The target was a bacterial DUF1064 domain-containing protein: MKTPLRPRHKFHAKPTVNDGIRFASKKEAARYETLKLLQTAGEVLFFLRQTRFHLPGGTSWACDFLVFWADDHVSVEDVKGMRTEAFKRAKKQVEALYPIEIEEL

The starting binder was a nanobody, numbered sequentially along its chain: ELQLVESGGGLVQAGGSLTVSCAASGFTFDFPLQGWSRQAPGKERELVAAIFSNGSTLYADTVKGRFTISRDNAKNTLYLQMNSLKPEDTAMYYCAKVGRRGGRSYAYWGQGTQVTVSG

Here is the predicted structure of the unmutated complex.
């Protein structure tokens, strides 16, 4: 049995995607479906879920999606509804250490 | 201008090994993210392996434990060592280097090298 990556939250009602993946929020699931459609349309080459970026002090931060676009740009997407101080710190650290800019959706 | 040339592809028997390489010319090795992707006929392109400037690596679940990404700074070359090859690994393999340009990240791709696993 193929199991999805560990879900962020356990919840009881979800319009989950057909690929057997459980998402922590409806917004994240909707972005996943959009990226799949963009891949089918040839706008996205491929994308990854939950890519972990290692940080100093033995910590890490996982983006929701790492996206490789047909025009060769690369984006790191975080699908969330609010910016916490912890998120702001993680974003600054990741962008200082890695060649990426986190896009908040 | 930056040019990436993959080589080392070919026909190999299932269970065998192969090393593909990606030589870079035109610029330095200061790409903080480099990697390999692959595409089989009729399939979507997928990431195979990546290496970051801090030495951390990332592998697709389908190749973890069998493939090893590495680089040789003296030769300006990125490598993918592929062991225990399966027919499912048959694909065109592309190397990439990711850098920033004008505040955005961009991937620079090679033209690919074909790996065919029979058996």

All structures and outcomes described here were computed predictions, plausible but never verified by measurement.

The first design combined L33Y in CDR1 with R100E in CDR3. L33 had no lasting contact with the target, while R100 lay against target P99 and hydrogen-bonded to the backbone of I100. The variant's predicted grip on the target loosened, and the starting nanobody remained the reference, the best design so far. No reliable binding arrangement emerged, and the effects of the two swaps could not be separated.

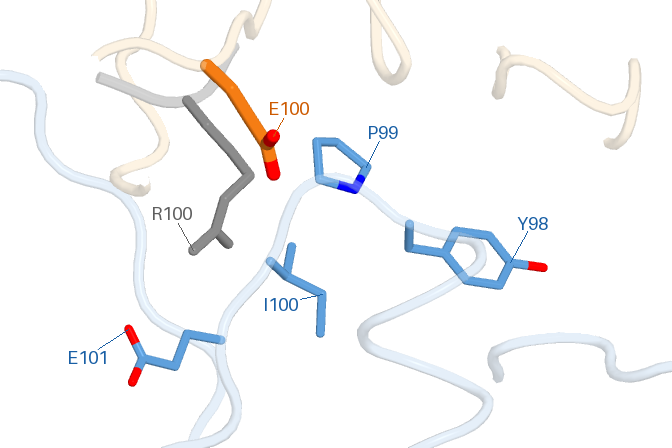
R100E overlaid on the earlier pose near target Y98, P99, I100 and E101, with the old side chain gray, the new one orange and target residues blue. Here and below, any dashes link polar atoms that lie close in one sampled model; the text goes by what most predictions agree on, which may be fewer bonds.

The swap A107K replaced a CDR3 alanine that rested on target F68 and shared a backbone hydrogen bond with D72. In comparison to the reference, this binder showed a loss of predicted affinity and was set aside. Its position on the target was uncertain, but a long, charged lysine probably fitted poorly where a methyl group had met an aromatic ring.

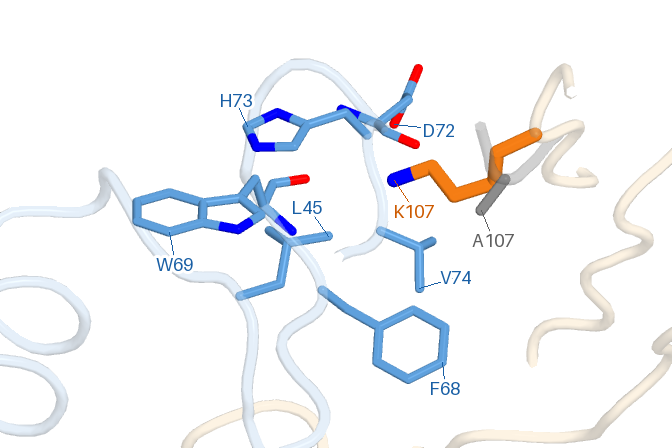
A107K overlaid on the earlier pose near target F68, D72 and V74.

V98S and Y106K were made together in CDR3, where V98 touched target V74 and Y106 lay against target D72 and H73. Their computed effect was to lower affinity, and neither was kept. The complex could not be modelled with confidence. Serine may have given up useful nonpolar contact, although the lysine could also have contributed.

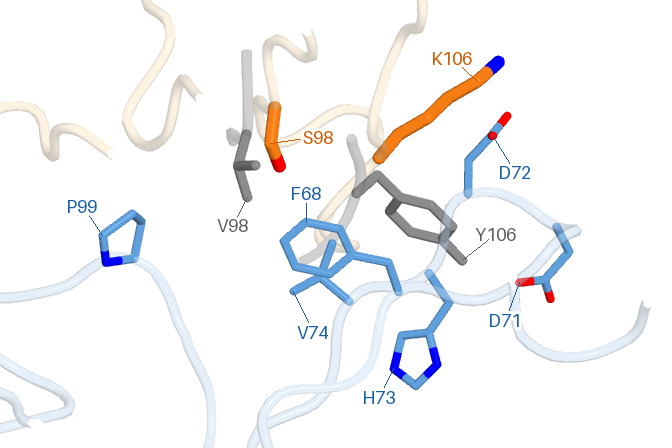
Y106K and V98S near target F68, D72, H73 and V74.

Y106R changed only the tyrosine beside target D72 and H73. In simulations of the complex, this variant was predicted to bind more favorably than the reference and took its place. The arginine hydrogen-bonded to the backbone of target D71. Elsewhere, binder W109 gained contact with target L45, while binder R104 lost its packing and hydrogen bond with target H73. A positive side chain plausibly suited the neighboring acidic residues D71 and D72.

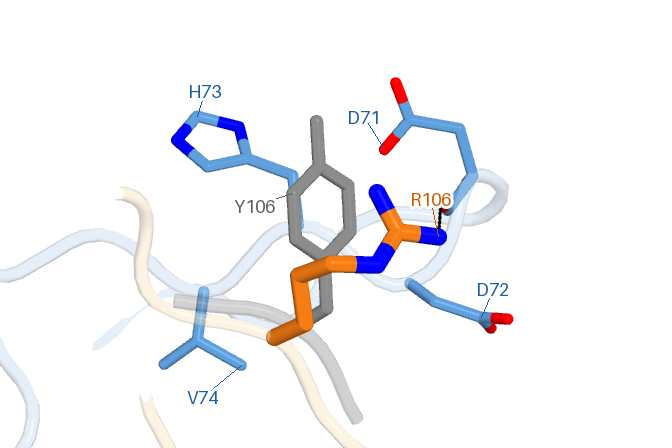
Y106R beside target D71, D72, H73 and V74.

The next design paired G99A, at a CDR3 glycine that grazed target P99, with R106S, at the arginine bonded to target D71. Introduced into the binder, these swaps severely compromised predicted affinity and were dropped. A99 made no stable contact, and S106 only brushed target D72 and V74. Losing the arginine's reach and charge was a likely cause, though alanine might also have restricted the loop's shape.

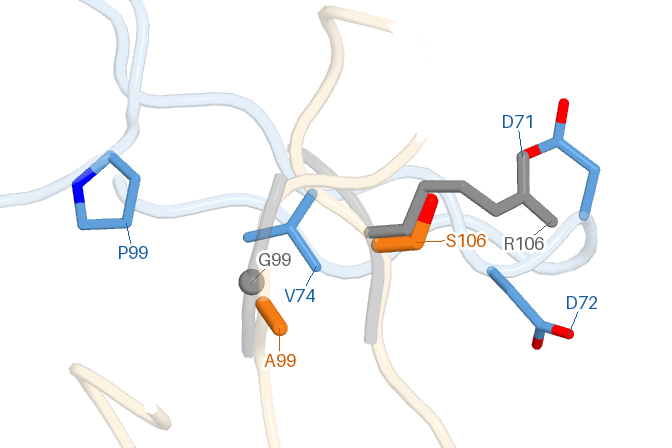
R106S and G99A near target D71, D72, V74 and P99.

L33Y was then tried alone, at the CDR1 leucine that had no persistent partner on the target. The modelled grip loosened sharply, so leucine stayed. No dependable complex was found, and no direct contact of L33 could explain the loss. The leucine may have supported the nanobody's own loop structure in a way that the larger tyrosine could not.

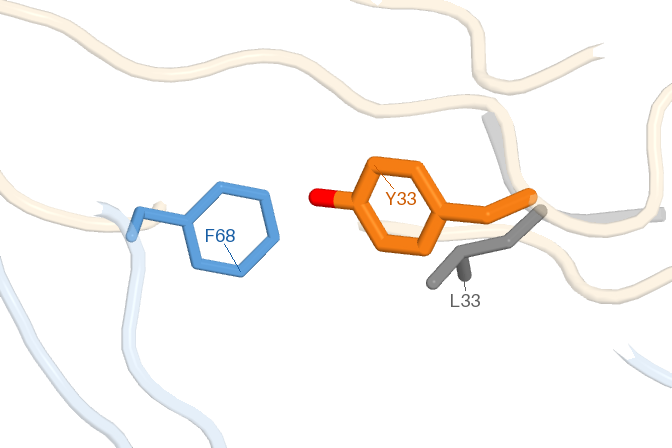
L33Y overlaid on the earlier pose, with target F68.

S105W altered a CDR3 serine that lay against target V74, paired with its backbone, and hydrogen-bonded to the backbones of P99 and I100. Compared with the reference, the binder carrying it showed a large loss of computed affinity and was discarded. It could not be placed reliably. Backbone pairing requires a close approach, which probably left too little room for an indole ring.

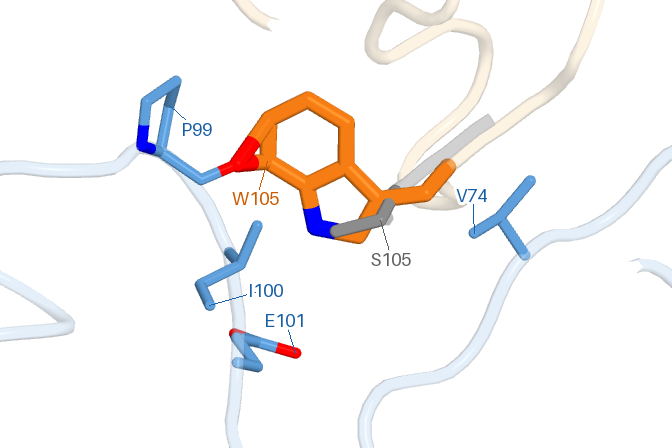
S105W near target V74, P99, I100 and E101.

V98M and R100Y came next. Binder V98 contacted target F68 and V74, while R100 touched target P99 and bonded to the I100 backbone. Together the swaps lowered predicted affinity, leaving the reference unchanged. M98 retained only V74, and Y100 only P99. Binder F52 also lost target F53, although binder R104 regained its contacts with target H73. Poorer nonpolar packing may have been responsible, but neither swap could be singled out.

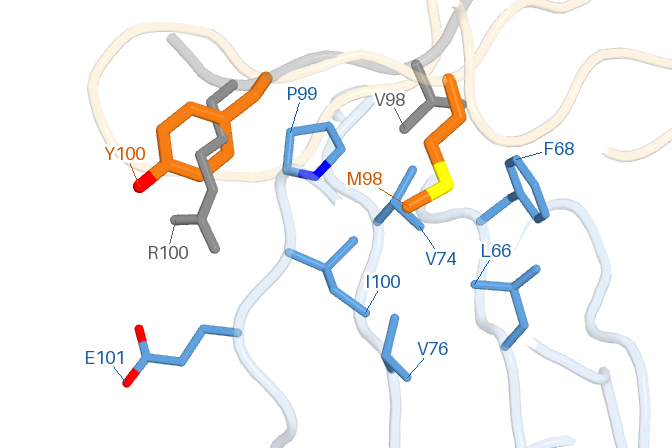
V98M and R100Y near target F68, V74, P99 and I100.

Another design joined P32I to A107K. The CDR1 proline sat against target Y98 and P99, and the alanine still met target F68 and D72. In simulations, this variant was predicted to bind far less favorably than the reference and was not retained. Its binding geometry was unresolved. Because A107K had already been unfavorable alone, the result said little about isoleucine at position 32.

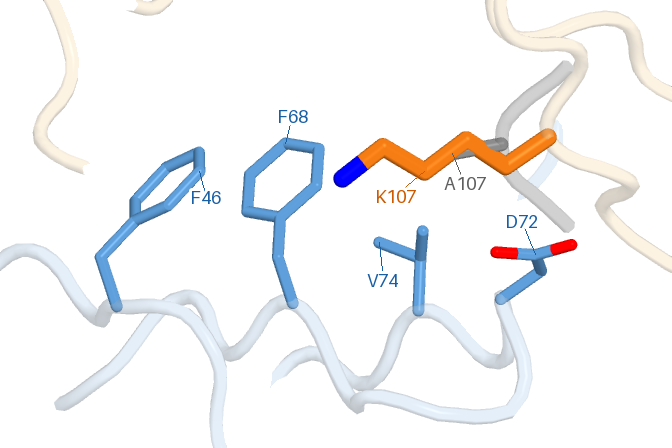
A107K overlaid on the earlier pose near target F46, F68, D72 and V74.

P32S exchanged the same proline, next to target Y98 and P99, for a small polar residue. Introduced alone, it improved predicted affinity and joined Y106R in the reference. Serine kept both contacts. Binder F52 gained target T51, while binder R100 lost its hydrogen bond to target I100, which suggested that this bond was dispensable. Removing proline's backbone constraint may have let the loops settle more comfortably.

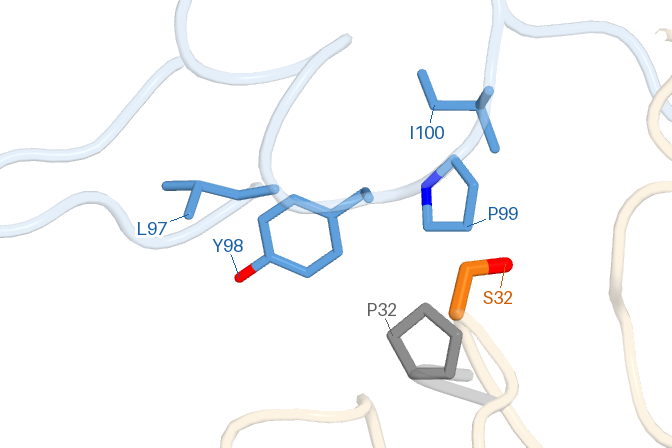
P32S beside target L97, Y98, P99 and I100.

S32Y was then combined with L58I in CDR2. The serine contacted target Y98 and P99, whereas the leucine only skimmed target L48. The predicted grip tightened, and both swaps were carried forward. Y32 reached target F53 and I100 as well as Y98 and P99, while I58 made only glancing contact with target T51. An aromatic ring covering this largely nonpolar patch was the likelier explanation, though neither swap was tested alone.

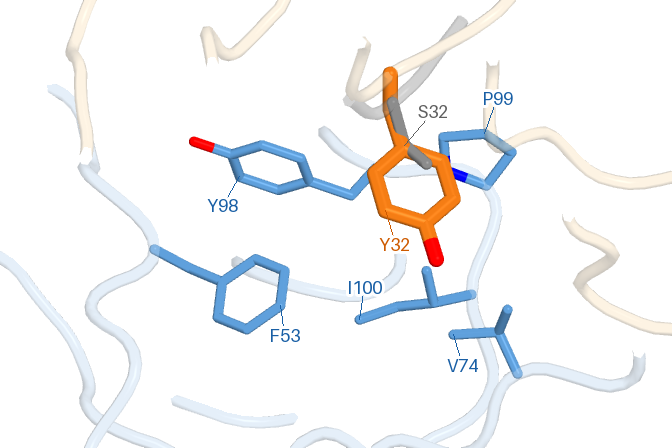
S32Y among target F53, V74, Y98, P99 and I100.

F52T and V98Y changed two nonpolar positions. F52 in CDR2 lay against target T51, F53 and Y98, and V98 against target F68 and V74. Relative to the reference, this binder showed a steep loss of predicted affinity and was rejected. No trustworthy arrangement was obtained. Threonine might have left the aromatic patch uncovered, tyrosine might have crowded the valine's site, or both.

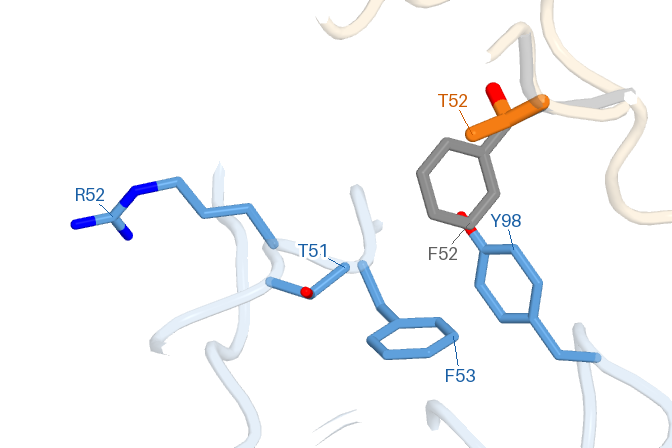
F52T overlaid on the earlier pose near target T51, R52, F53 and Y98.

A107S added a hydroxyl to the alanine that touched target F68 and paired with the backbone of D72. Its computed effect was to lower affinity greatly, so alanine was kept. Serine preserved both interactions and even added a hydrogen bond to the D72 backbone, so the contacts did not explain the result. Stripping water from a hydroxyl beside F68 may have cost more than the new bond returned.

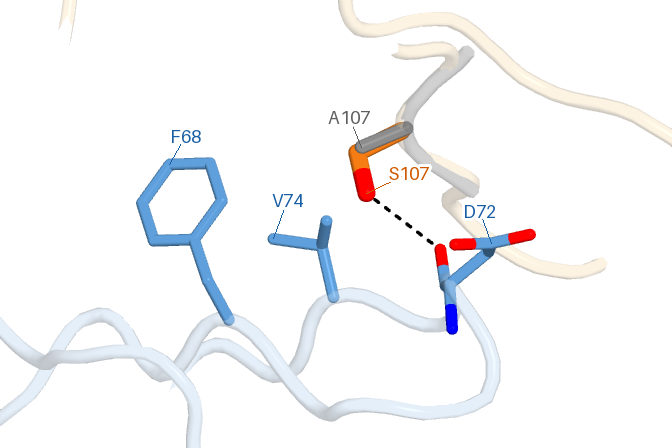
A107S beside target F68, D72 and V74.

S105D placed an acidic side chain at the serine that still touched target V74 and paired with its backbone. In simulations, the variant was predicted to bind much less favorably than the reference, which was retained. The variant had no well-defined position on the target. As with tryptophan, extra bulk was a possible cause, here perhaps compounded by a negative charge near backbone carbonyl oxygens.

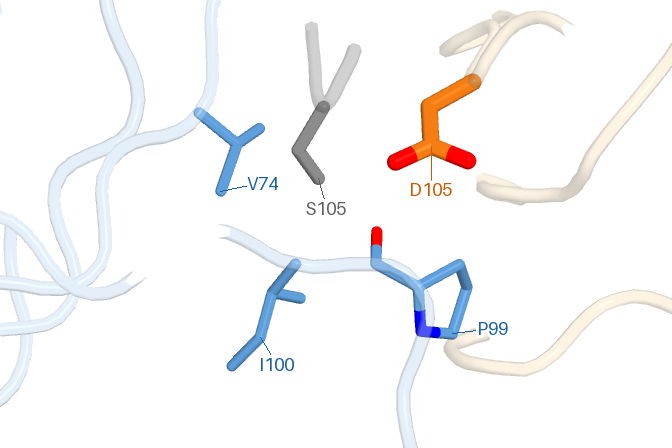
S105D overlaid on the earlier pose near target V74, P99 and I100.

R104F replaced a CDR3 arginine that, in the current reference, again leaned on target H73. Once introduced, it left predicted affinity heavily compromised and was not adopted. Phenylalanine found no steady partner. Binder N54 gained contact with target H54, but binder F52 lost target Y98, suggesting that the change had shifted how the nanobody sat.

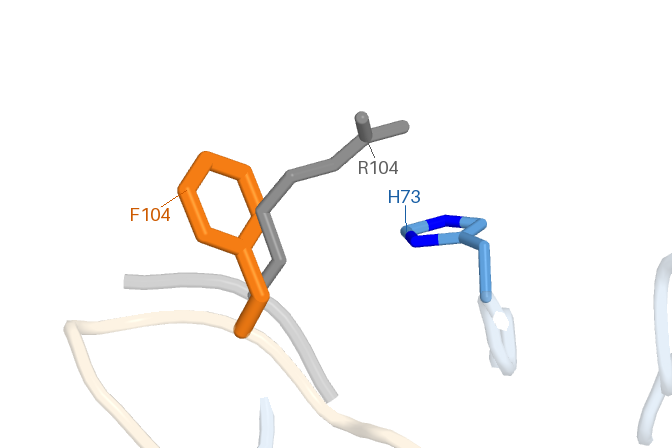
R104F beside target H73.

R104S put a small polar residue in place of the same arginine against target H73. The modelled grip loosened markedly, and arginine stayed. Serine scarcely reached H73. Binder N54 touched and hydrogen-bonded to target H54, while binder F52 again lost target Y98. Since both an aromatic and a small replacement fared badly, arginine's length or charge probably mattered, even though its H73 contact had come and gone in earlier designs.

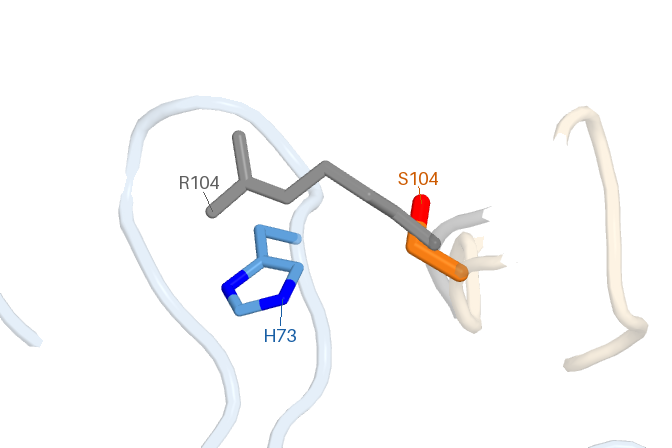
R104S beside target H73.

Y32R exchanged the CDR1 tyrosine that covered target F53, Y98, P99 and I100. In comparison to the reference, the binder carrying it showed a large loss of predicted affinity, and tyrosine was retained. No convincing complex emerged. The site had accommodated proline, serine and tyrosine, all uncharged, so the cost of burying a charge against nonpolar groups was a reasonable explanation.

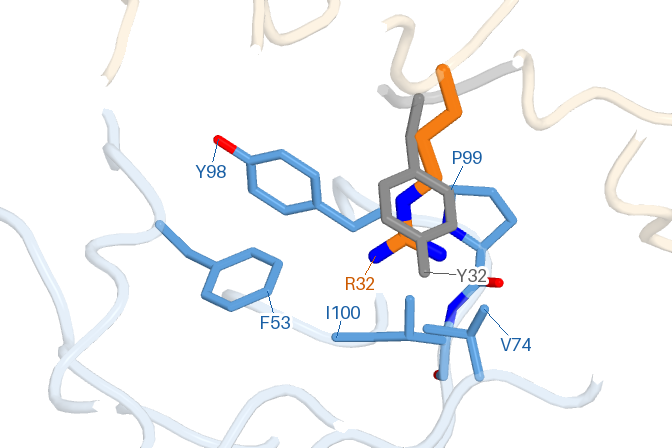
Y32R overlaid on the earlier pose near target F53, Y98, P99 and I100.

The best design carried P32Y, L58I and Y106R, and was predicted to bind far better than the starting nanobody, with a confidently modelled interface: ELQLVESGGGLVQAGGSLTVSCAASGFTFDFYLQGWSRQAPGKERELVAAIFSNGSTIYADTVKGRFTISRDNAKNTLYLQMNSLKPEDTAMYYCAKVGRRGGRSRAYWGQGTQVTVSG

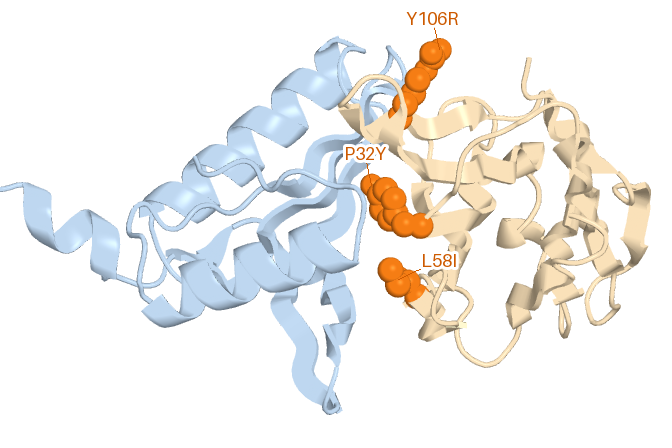
The whole final complex, with the target pale blue, the binder pale orange and side chains that differ from the start as orange spheres.

Overall, the predictions favored a binder that covered the target's nonpolar patches and paired closely with its backbone. Aromatic residues at binder positions 32 and 52 shared the surface around target F53 and Y98, while a compact valine at 98 met target F68 and V74. Framework residues S37, R45, L47 and W109 gathered around target F46, and binder E44 hydrogen-bonded to target Q39, although none of these was varied. The contribution of binder I58 remained uncertain.

In CDR3, the predictions favored small residues where the backbones met: serine at 105 opposite target V74, and alanine at 107 opposite target D72 and against F68. They favored arginine at 104, beside target H73, and at 106, which formed a salt bridge with target D72 in the final model. The changes to avoid in the binder were bulk or charge at 105 and 107, even a hydroxyl at 107, arginine at 32, tyrosine at 33, and removal of the arginine at 104.